Scientist: A phenylalanine juts from a strand of the target, a phage-related protein, beside a helix rich in acidic residues. A 79-residue minibinder is modelled across that site.

The target sequence is MVEKFLYPCVITEDDGVFYVNFPDFEACFTDGDTLDEALYNAKEVLTAVLLDMAEHGEAFPKVGKPTPENGGMVVYVDVVKSYVLAKASNQSVKKTLTVPKWLNDMATEKGLNFSQLLQKAIREELQV

The starting binder is MSFEEFLRRLAREVSGGNEELSEKYQIYAKRYLKLRELGLSEKSLKILARALARELRKVDPDVTLKDFEDYVEELIRNQ

Predicted structure:
């Protein structure tokens, strides 16, 4: 089971623009020119704010239950917790691997960074 | 001059002495810069900058996305 942050945002429409605010946060907001764009942007900004808070060791806000006042829409947005906590921790894990000697010698002579290359390959496989 | 002091001084310049606007410029730029350092994608950073500029416009309607982007770019150049 993947654990997730789950926070409500309130979306209001004014003059063709969809405004998004996460009331549990002091400064977490975005917009979009369509509802689809606003929802996409909502997930992006929530992720960014959670990353910032995790990096600073700030306590995450208590999840509220906003009541829309004038036709606002409440949408709950999720973000994978392990992604945020792992990326913000900036922690590295050692892995012991073997590489054919001929390949290692060529890579070492060119000054290649095995860690960076491994990370790039892993991100591609995970599509992150 | 420390980076924090430079950040504060530049925010006051771009805000024309408006204390509330200056404080928000500082808070929002720090968030942007930290998340950029954490490796947010160009797309995510663009979305963030647009949203932050819009919030600044609530204090001063003349603020543009370019104004915020120029402020942040100057901060990056002076880190």
């Amino acid at each position: 089971m993947v654990e997730k942050f789950l926070y409500p945002c309130v979306i209001t429409e004014d003059d063709g623009v969809f405004y998004v605010n996460f009331p549990d946060f002091e400064a977490c907001f975005t917009d979009g020119d369509t509802l689809d764009e606003a929802l996409y942007n909502a997930k992006e900004v929530l992720t960014a704010v959670l990353l910032d808070m995790a990096e600073h060791g700030e306590a995450f806000p208590k999840v509220g239950k906003p009541t829309p006042e004038n036709g606002g829409m409440v949408v709950y947005v999720d973000v994978v917790k392990s992604y945020v906590l792992a990326k913000a921790s900036n922690q590295s894990v050692k892995k012991t691997l073997t590489v054919p000697k001929w390949l290692n010698d060529m890579a070492t002579e060119k000054g290649l960074n095995f860690s960076q290359l491994l990370q790039k390959a892993i991100r591609e496989e995970l599509q992150v | 001059m420390s980076f924090e002091e430079f950040l504060r001084r530049l925010a006051r310049e771009v805000s024309g002495g408006n204390e509330e606007l200056s404080e928000k410029y500082q808070i929002y730029a720090k968030r942007y810069l930290k998340l950029r350092e954490l490796g947010l994608s160009e797309k995510s950073l663009k979305i963030l900058a647009r949203a932050l500029a819009r919030e600044l416009r609530k204090v001063d309607p003349d603020v543009t996305l370019k104004d915020f982007e120029d402020y942040v770019e100057e901060l990056i150049r002076n880190q």

How do they meet?

Colleague: The binder's second and third helices gather around target Phe29 and reach the neighboring helix. Every structure and binding outcome here is computed, not measured. Each mutant is made from, and compared with, the best design so far, which we call the template.

Scientist: Weaker or stronger: the binder with Lys43 to Met?

Colleague: Weaker, by prediction, so the template stays. Lys43, on the third helix, rests against target Tyr40. Methionine keeps a long side chain but drops the charge, and the mutant has no reliable pose to show what goes amiss.

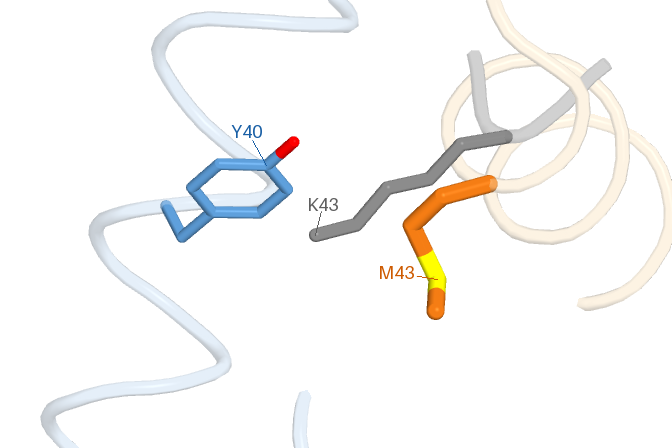
Lys43 to Met near target Tyr40, with the old side chain gray, the new one orange and target residues blue. Dashes in these pictures mark polar contacts in a single prediction; some don't hold up in repeat predictions, and the text doesn't count them.

Scientist: What consequence does Lys43 to Glu have for binding?

Colleague: Essentially none is predicted, and lysine stays. The Tyr40 contact disappears, while binder Lys24 meets target Phe29 in place of Leu52 and Glu55. Since charge reversal is tolerated, lost positive charge seems an unlikely explanation for the methionine result.

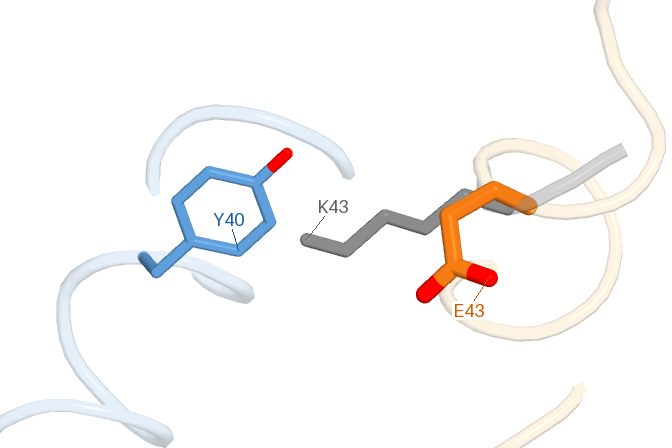
Lys43 to Glu near target Tyr40.

Scientist: Is Leu38 to Glu an upgrade or a downgrade?

Colleague: A large predicted upgrade, and it becomes the template. On the second helix, leucine only grazes the target, whereas glutamate lies against target Leu51 and Asp52. Binder Arg31 also gains a hydrogen bond to the backbone of target Glu26, and binder Leu40 reaches target Glu44. Closer seating may outweigh the cost of putting a negative charge near target Asp52 and Glu55.

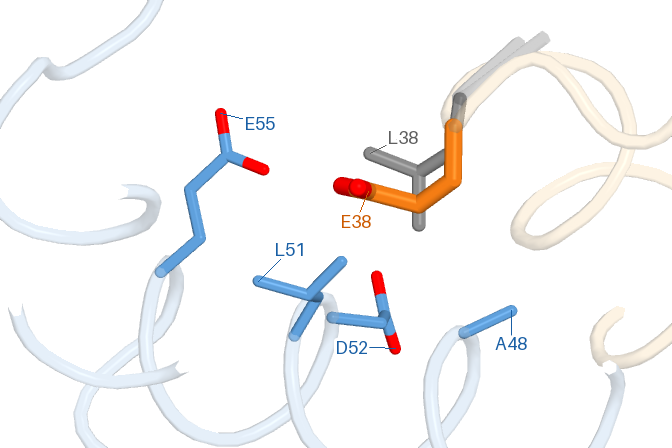
Leu38 to Glu by target Ala48, Leu51, Asp52 and Glu55, with the old binder laid onto the new pose.

Scientist: Weaker or stronger with Arg31 to His?

Colleague: Far weaker in the prediction, so arginine stays. From the second helix, it hydrogen-bonds to the backbone of target Glu26 and Ala27 and leans on Val49. The mutant cannot be placed confidently; histidine probably lacks the reach to make both bonds.

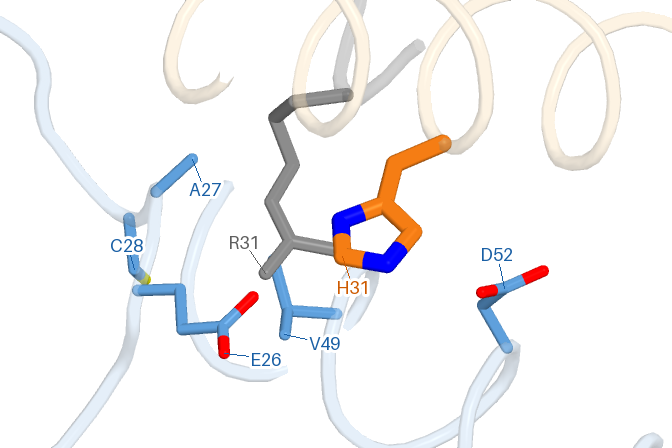
Arg31 to His among target Glu26, Ala27, Cys28, Val49 and Asp52.

Scientist: What does Arg36 to Ile do to binding?

Colleague: Predicted binding becomes much weaker, and the template stands. Arg36, on the second helix, only brushes target Gly111 and Asn113. The mutant has no dependable pose, and such faint contacts do not explain the loss.

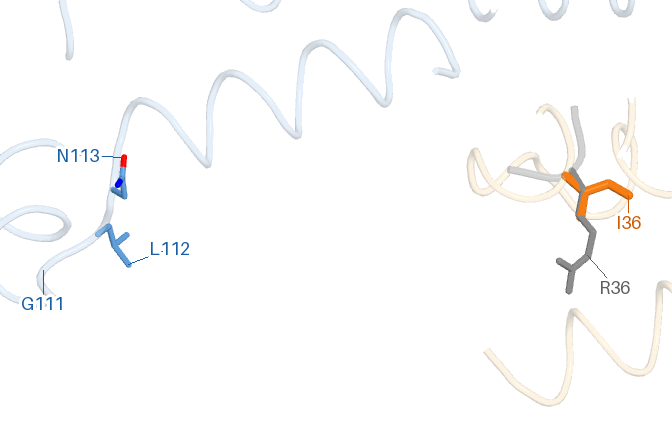
Arg36 to Ile near target Gly111, Leu112 and Asn113.

Scientist: Is Arg36 to Ala an upgrade or a downgrade?

Colleague: A large computed downgrade, also set aside without a clear pose. Alanine is small and suits helices, so isoleucine's branched shape is probably not the whole problem.

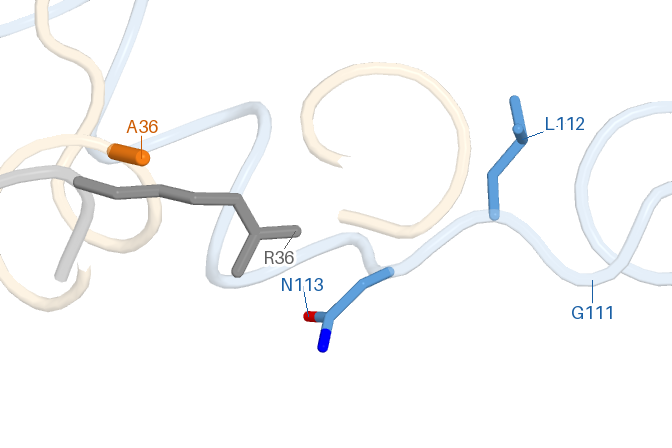
Arg36 to Ala near target Gly111, Leu112 and Asn113.

Scientist: Weaker or stronger with Ser44 to Tyr?

Colleague: Much weaker, as modelled, so serine remains. It sits on the third helix and hydrogen-bonds to target Glu44. Tyrosine also has a hydroxyl, but its ring may be too bulky here, though no trustworthy pose confirms that.

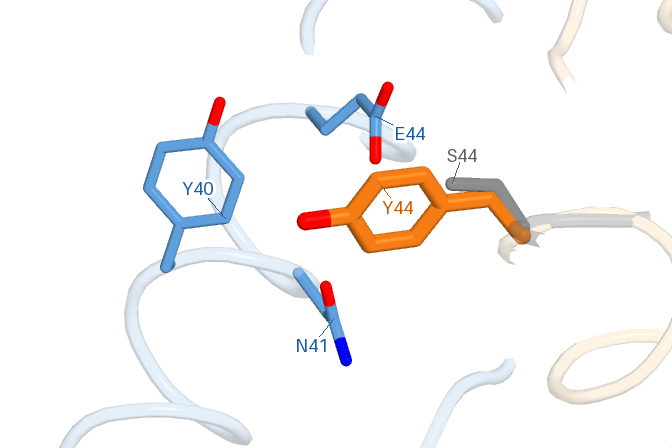
Ser44 to Tyr, laid onto the earlier pose, by target Tyr40, Asn41 and Glu44.

Scientist: What follows from Arg36 to Tyr?

Colleague: Expected binding falls sharply, and arginine is kept. The pose is again uncertain. A large side chain with a polar tip apparently cannot stand in for arginine, which suggests that its charge or flexibility matters.

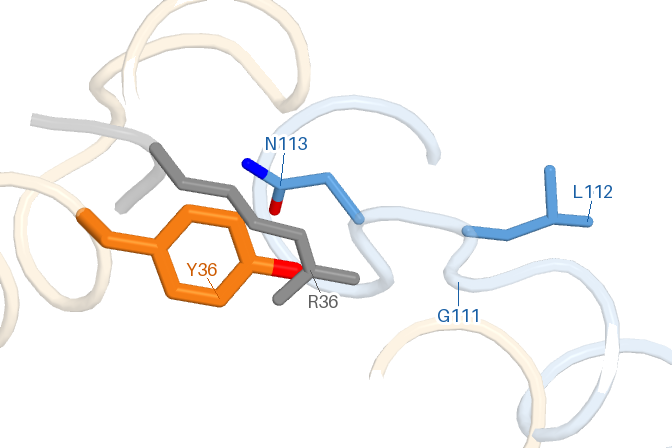
Arg36 to Tyr, laid onto the earlier pose, near target Gly111, Leu112 and Asn113.

Scientist: Upgrade or downgrade: Leu35 to Gly together with Arg36 to Leu?

Colleague: A steep predicted downgrade, so neither is kept. Leu35, on the second helix, covers target Ala48 and Val49. Glycine removes that side chain and may loosen the helix. But there is no convincing pose, and other Arg36 replacements are costly alone, so the blame cannot be divided.

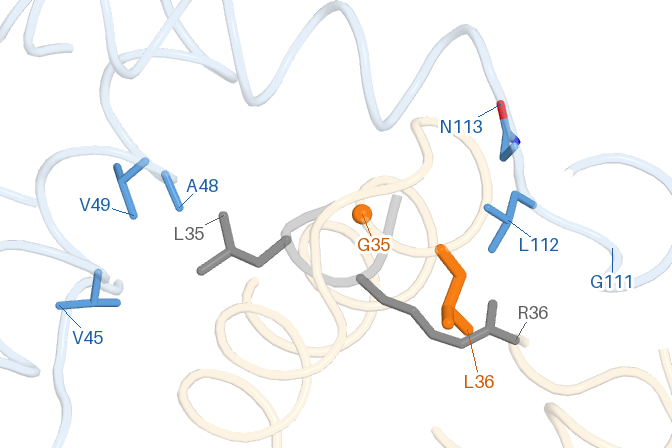
Leu35 to Gly and Arg36 to Leu, with target Val45, Ala48, Val49 and Gly111 through Asn113.

Scientist: Weaker or stronger with Ile27 to Ser plus Glu55 to Ile?

Colleague: Far weaker by prediction, and the template holds. Binder Ile27, on the second helix, touches target Glu26, and binder Glu55, on the third, touches Phe29. The mutant docks differently, with serine hydrogen-bonding to target Asp31 and isoleucine against Ala48. Either replacement could drive that shift.

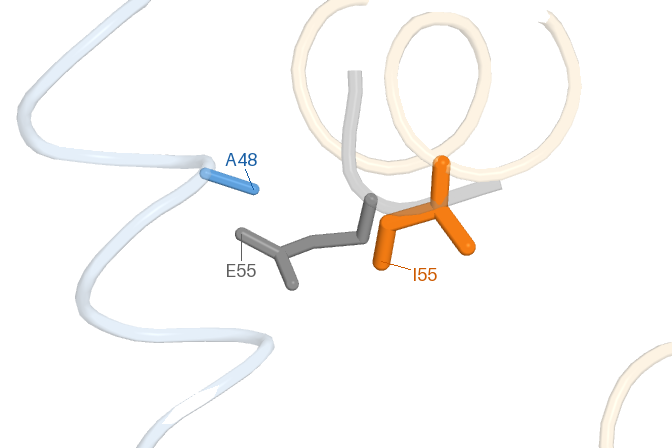
Glu55 to Ile by target Ala48, with the old binder laid onto the new pose.

Scientist: What consequence does Gly39 to Thr have?

Colleague: Modelled binding becomes much weaker, so glycine stays. It makes no lasting target contact, and the mutant has no settled pose, so contacts offer no explanation. The loop between the two binding helices may need a backbone shape that glycine adopts easily and threonine resists.

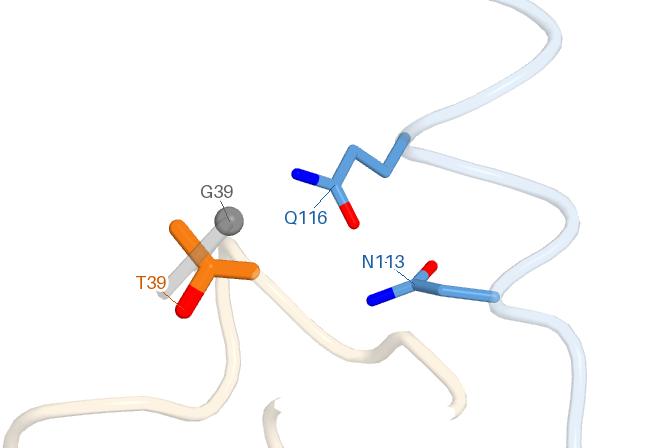
Gly39 to Thr, laid onto the earlier pose, near target Asn113 and Gln116.

Scientist: Is Ile47 to Arg an upgrade or a downgrade?

Colleague: A predicted upgrade, and it joins Glu38 in the template. Isoleucine, on the third helix, lies against target Thr30 and Asp31. Arginine still touches Asp31 and forms salt bridges with Asp31, Asp33 and Glu37, plausibly a better match for this acidic patch. Binder Leu48 also gains contact with target Phe29, and binder Arg50 with Val17.

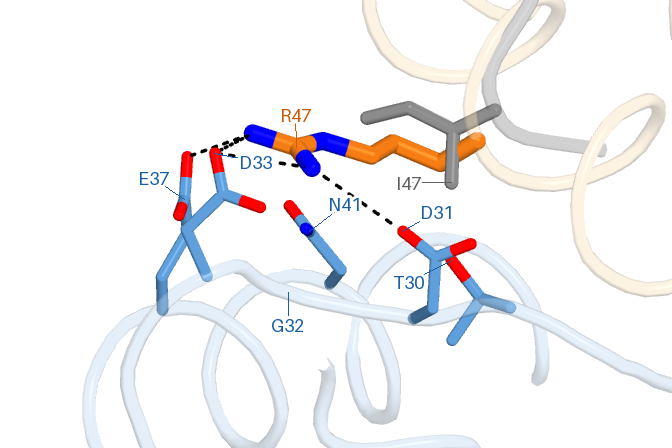
Ile47 to Arg among target Thr30, Asp31, Asp33 and Glu37.

Scientist: Weaker or stronger with Lys34 to Ser?

Colleague: Neither, as computed, so lysine remains. On the second helix it rests against target Asp52, and serine hydrogen-bonds to that same residue. One interaction seems to compensate for the other.

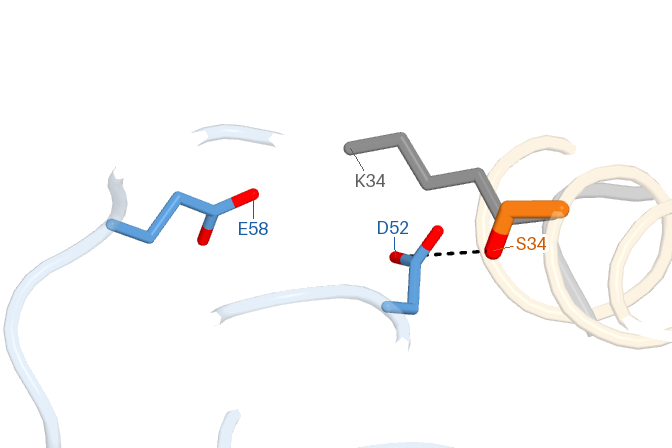
Lys34 to Ser near target Asp52 and Glu58.

Scientist: What happens to binding with Leu48 to Ile and Asp62 to Ser?

Colleague: It is predicted to strengthen, and both enter the template. On the third helix, position 48 trades target Phe29 for Thr30 and Val45. Binder Glu38 and Leu40 gain contacts with the target helix, while Arg47 loses its bridge to Asp31. Loop position 62 has no consistent target contact either way. Isoleucine may fit better between strand and helix, but neither replacement is tested alone.

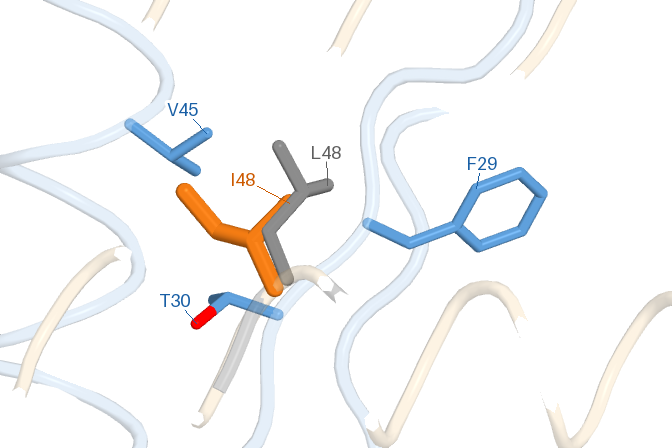
Leu48 to Ile among target Phe29, Thr30 and Val45.

Scientist: Upgrade or downgrade: Leu52 to Met with Arg54 to Glu?

Colleague: Neither; a sideways move in the prediction, and not carried forward. Both sit on the third helix. Methionine only skims target Phe29, where leucine sits firmly. Glutamate keeps contact with target Tyr19 but turns a salt bridge with Asp14 into a meeting of like charges. Target Asp31 regains its bridge to binder Arg47 and gains a backbone hydrogen bond with Ala51, which may compensate.

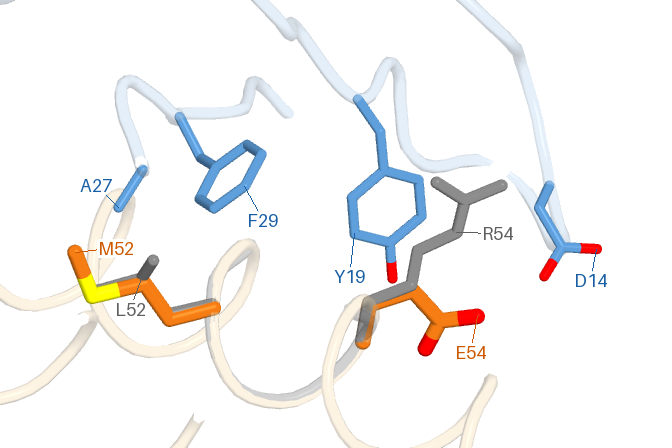
Leu52 to Met and Arg54 to Glu by target Asp14, Tyr19, Ala27 and Phe29, with the old binder laid onto the new pose.

Scientist: Weaker or stronger: the binder with Glu55 to Arg?

Colleague: Far weaker, the prediction says, so glutamate stays. It lies against target Phe29, and the mutant has no reliable placement. That contact alone does not explain the drop, but an acidic target evidently does not reward arginine everywhere.

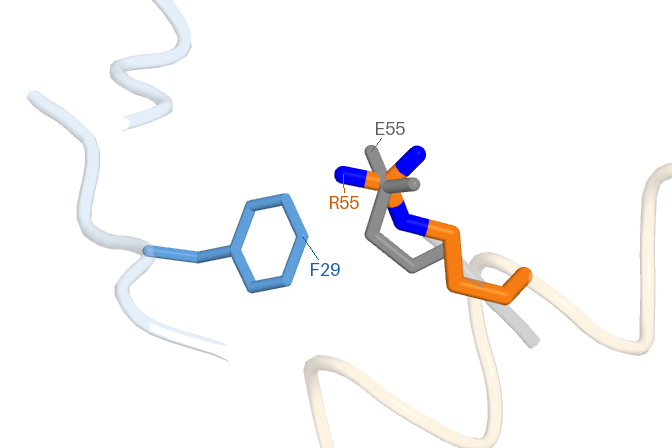
Glu55 to Arg, laid onto the earlier pose, beside target Phe29.

Scientist: What consequence does Glu38 to Val have?

Colleague: Predicted binding is about unchanged, and the template keeps glutamate. Valine touches the same target residues, Ala48, Leu51 and Asp52, without the like charges. The earlier gain at this position therefore probably reflects fit more than charge.

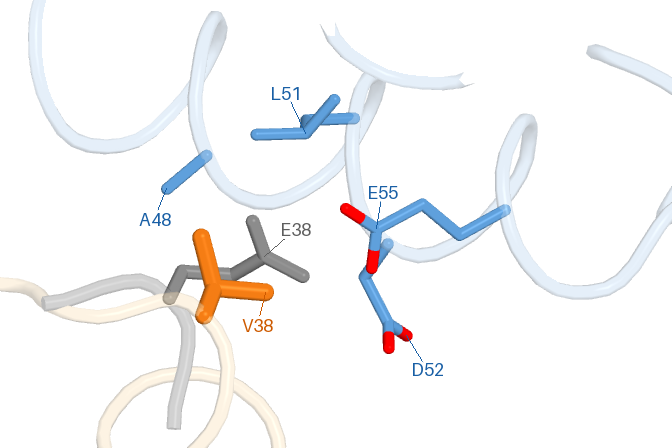
Glu38 to Val by target Ala48, Leu51, Asp52 and Glu55.

Scientist: Is Arg50 to Leu an upgrade or a downgrade?

Colleague: A computed downgrade, so arginine stays. From the third helix it touches target Val17 and forms salt bridges with Asp31 and Asp33, whereas leucine scarcely reaches Asp31. Binder Arg47 shifts a bridge from target Glu37 to Asp31, apparently without making up for the missing charge.

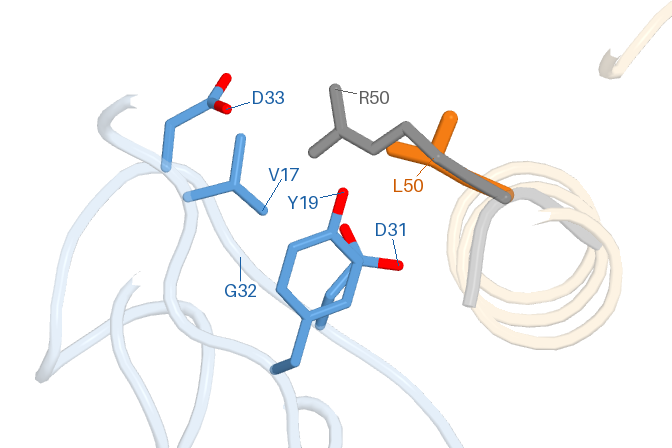
Arg50 to Leu near target Val17, Tyr19, Asp31 and Asp33.

Scientist: Weaker or stronger with Glu38 to Leu plus Arg54 to Glu?

Colleague: Much weaker by prediction, and neither is adopted. Leucine keeps the contacts with target Ala48, Leu51 and Asp52, while Glu54 faces the like charge of target Asp14. Binder Leu40 loses target Glu44, and binder Ile48 loses Thr30. Glu54 is tolerated alongside Met52, and Leu38 fares poorly in the starting design, so suspicion falls on leucine, though this pair cannot prove it.

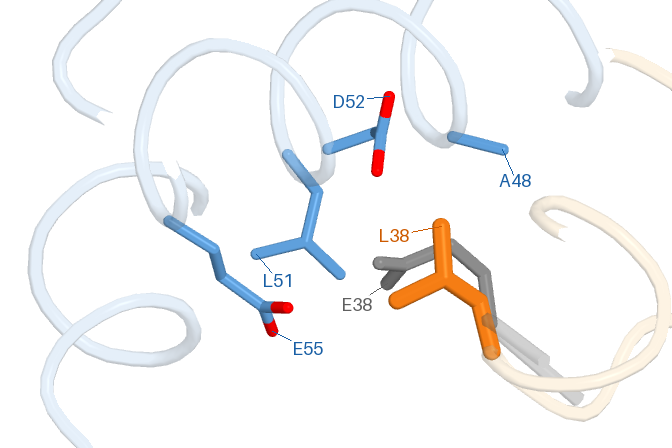
Glu38 to Leu by target Ala48, Leu51, Asp52 and Glu55.

Scientist: Which design ranks best overall?

Colleague: The one carrying Leu38 to Glu, Ile47 to Arg, Leu48 to Ile and Asp62 to Ser. It is predicted to bind far better than the start, with a confidently modelled interface.

Its sequence is MSFEEFLRRLAREVSGGNEELSEKYQIYAKRYLKLREEGLSEKSLKRIARALARELRKVDPSVTLKDFEDYVEELIRNQ

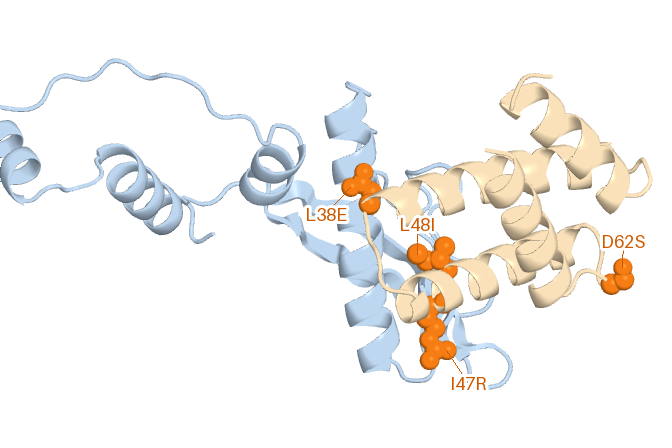
The whole final complex, with the target pale blue, the binder pale orange and side chains that differ from the start as orange spheres.

Scientist: So what does this target want from a binder?

Colleague: The predictions favor arginines at binder positions 47 and 50, facing target Asp31, Asp33 and Glu37, and another at 31, reaching the backbone of target Glu26 and Ala27. They favor a small hydrogen-bonding residue at 44, opposite target Glu44, and glutamate or valine over leucine at 38.

Nonpolar contacts fill out the modelled interface. Binder Tyr28, Ala51 and Leu52 surround target Phe29 together with binder Glu55, while Leu35 and Leu40 cover target Ala48, and Ile48 sits between target Thr30 and Val45. Binder position 34 accepts serine, and 43 accepts glutamate in the starting design, though not methionine.

The predictions also favor keeping binder Arg36 and Gly39, although they make little or no target contact. They argue against bulk at 44, histidine at 31, leucine at 50 and charge reversal at 55.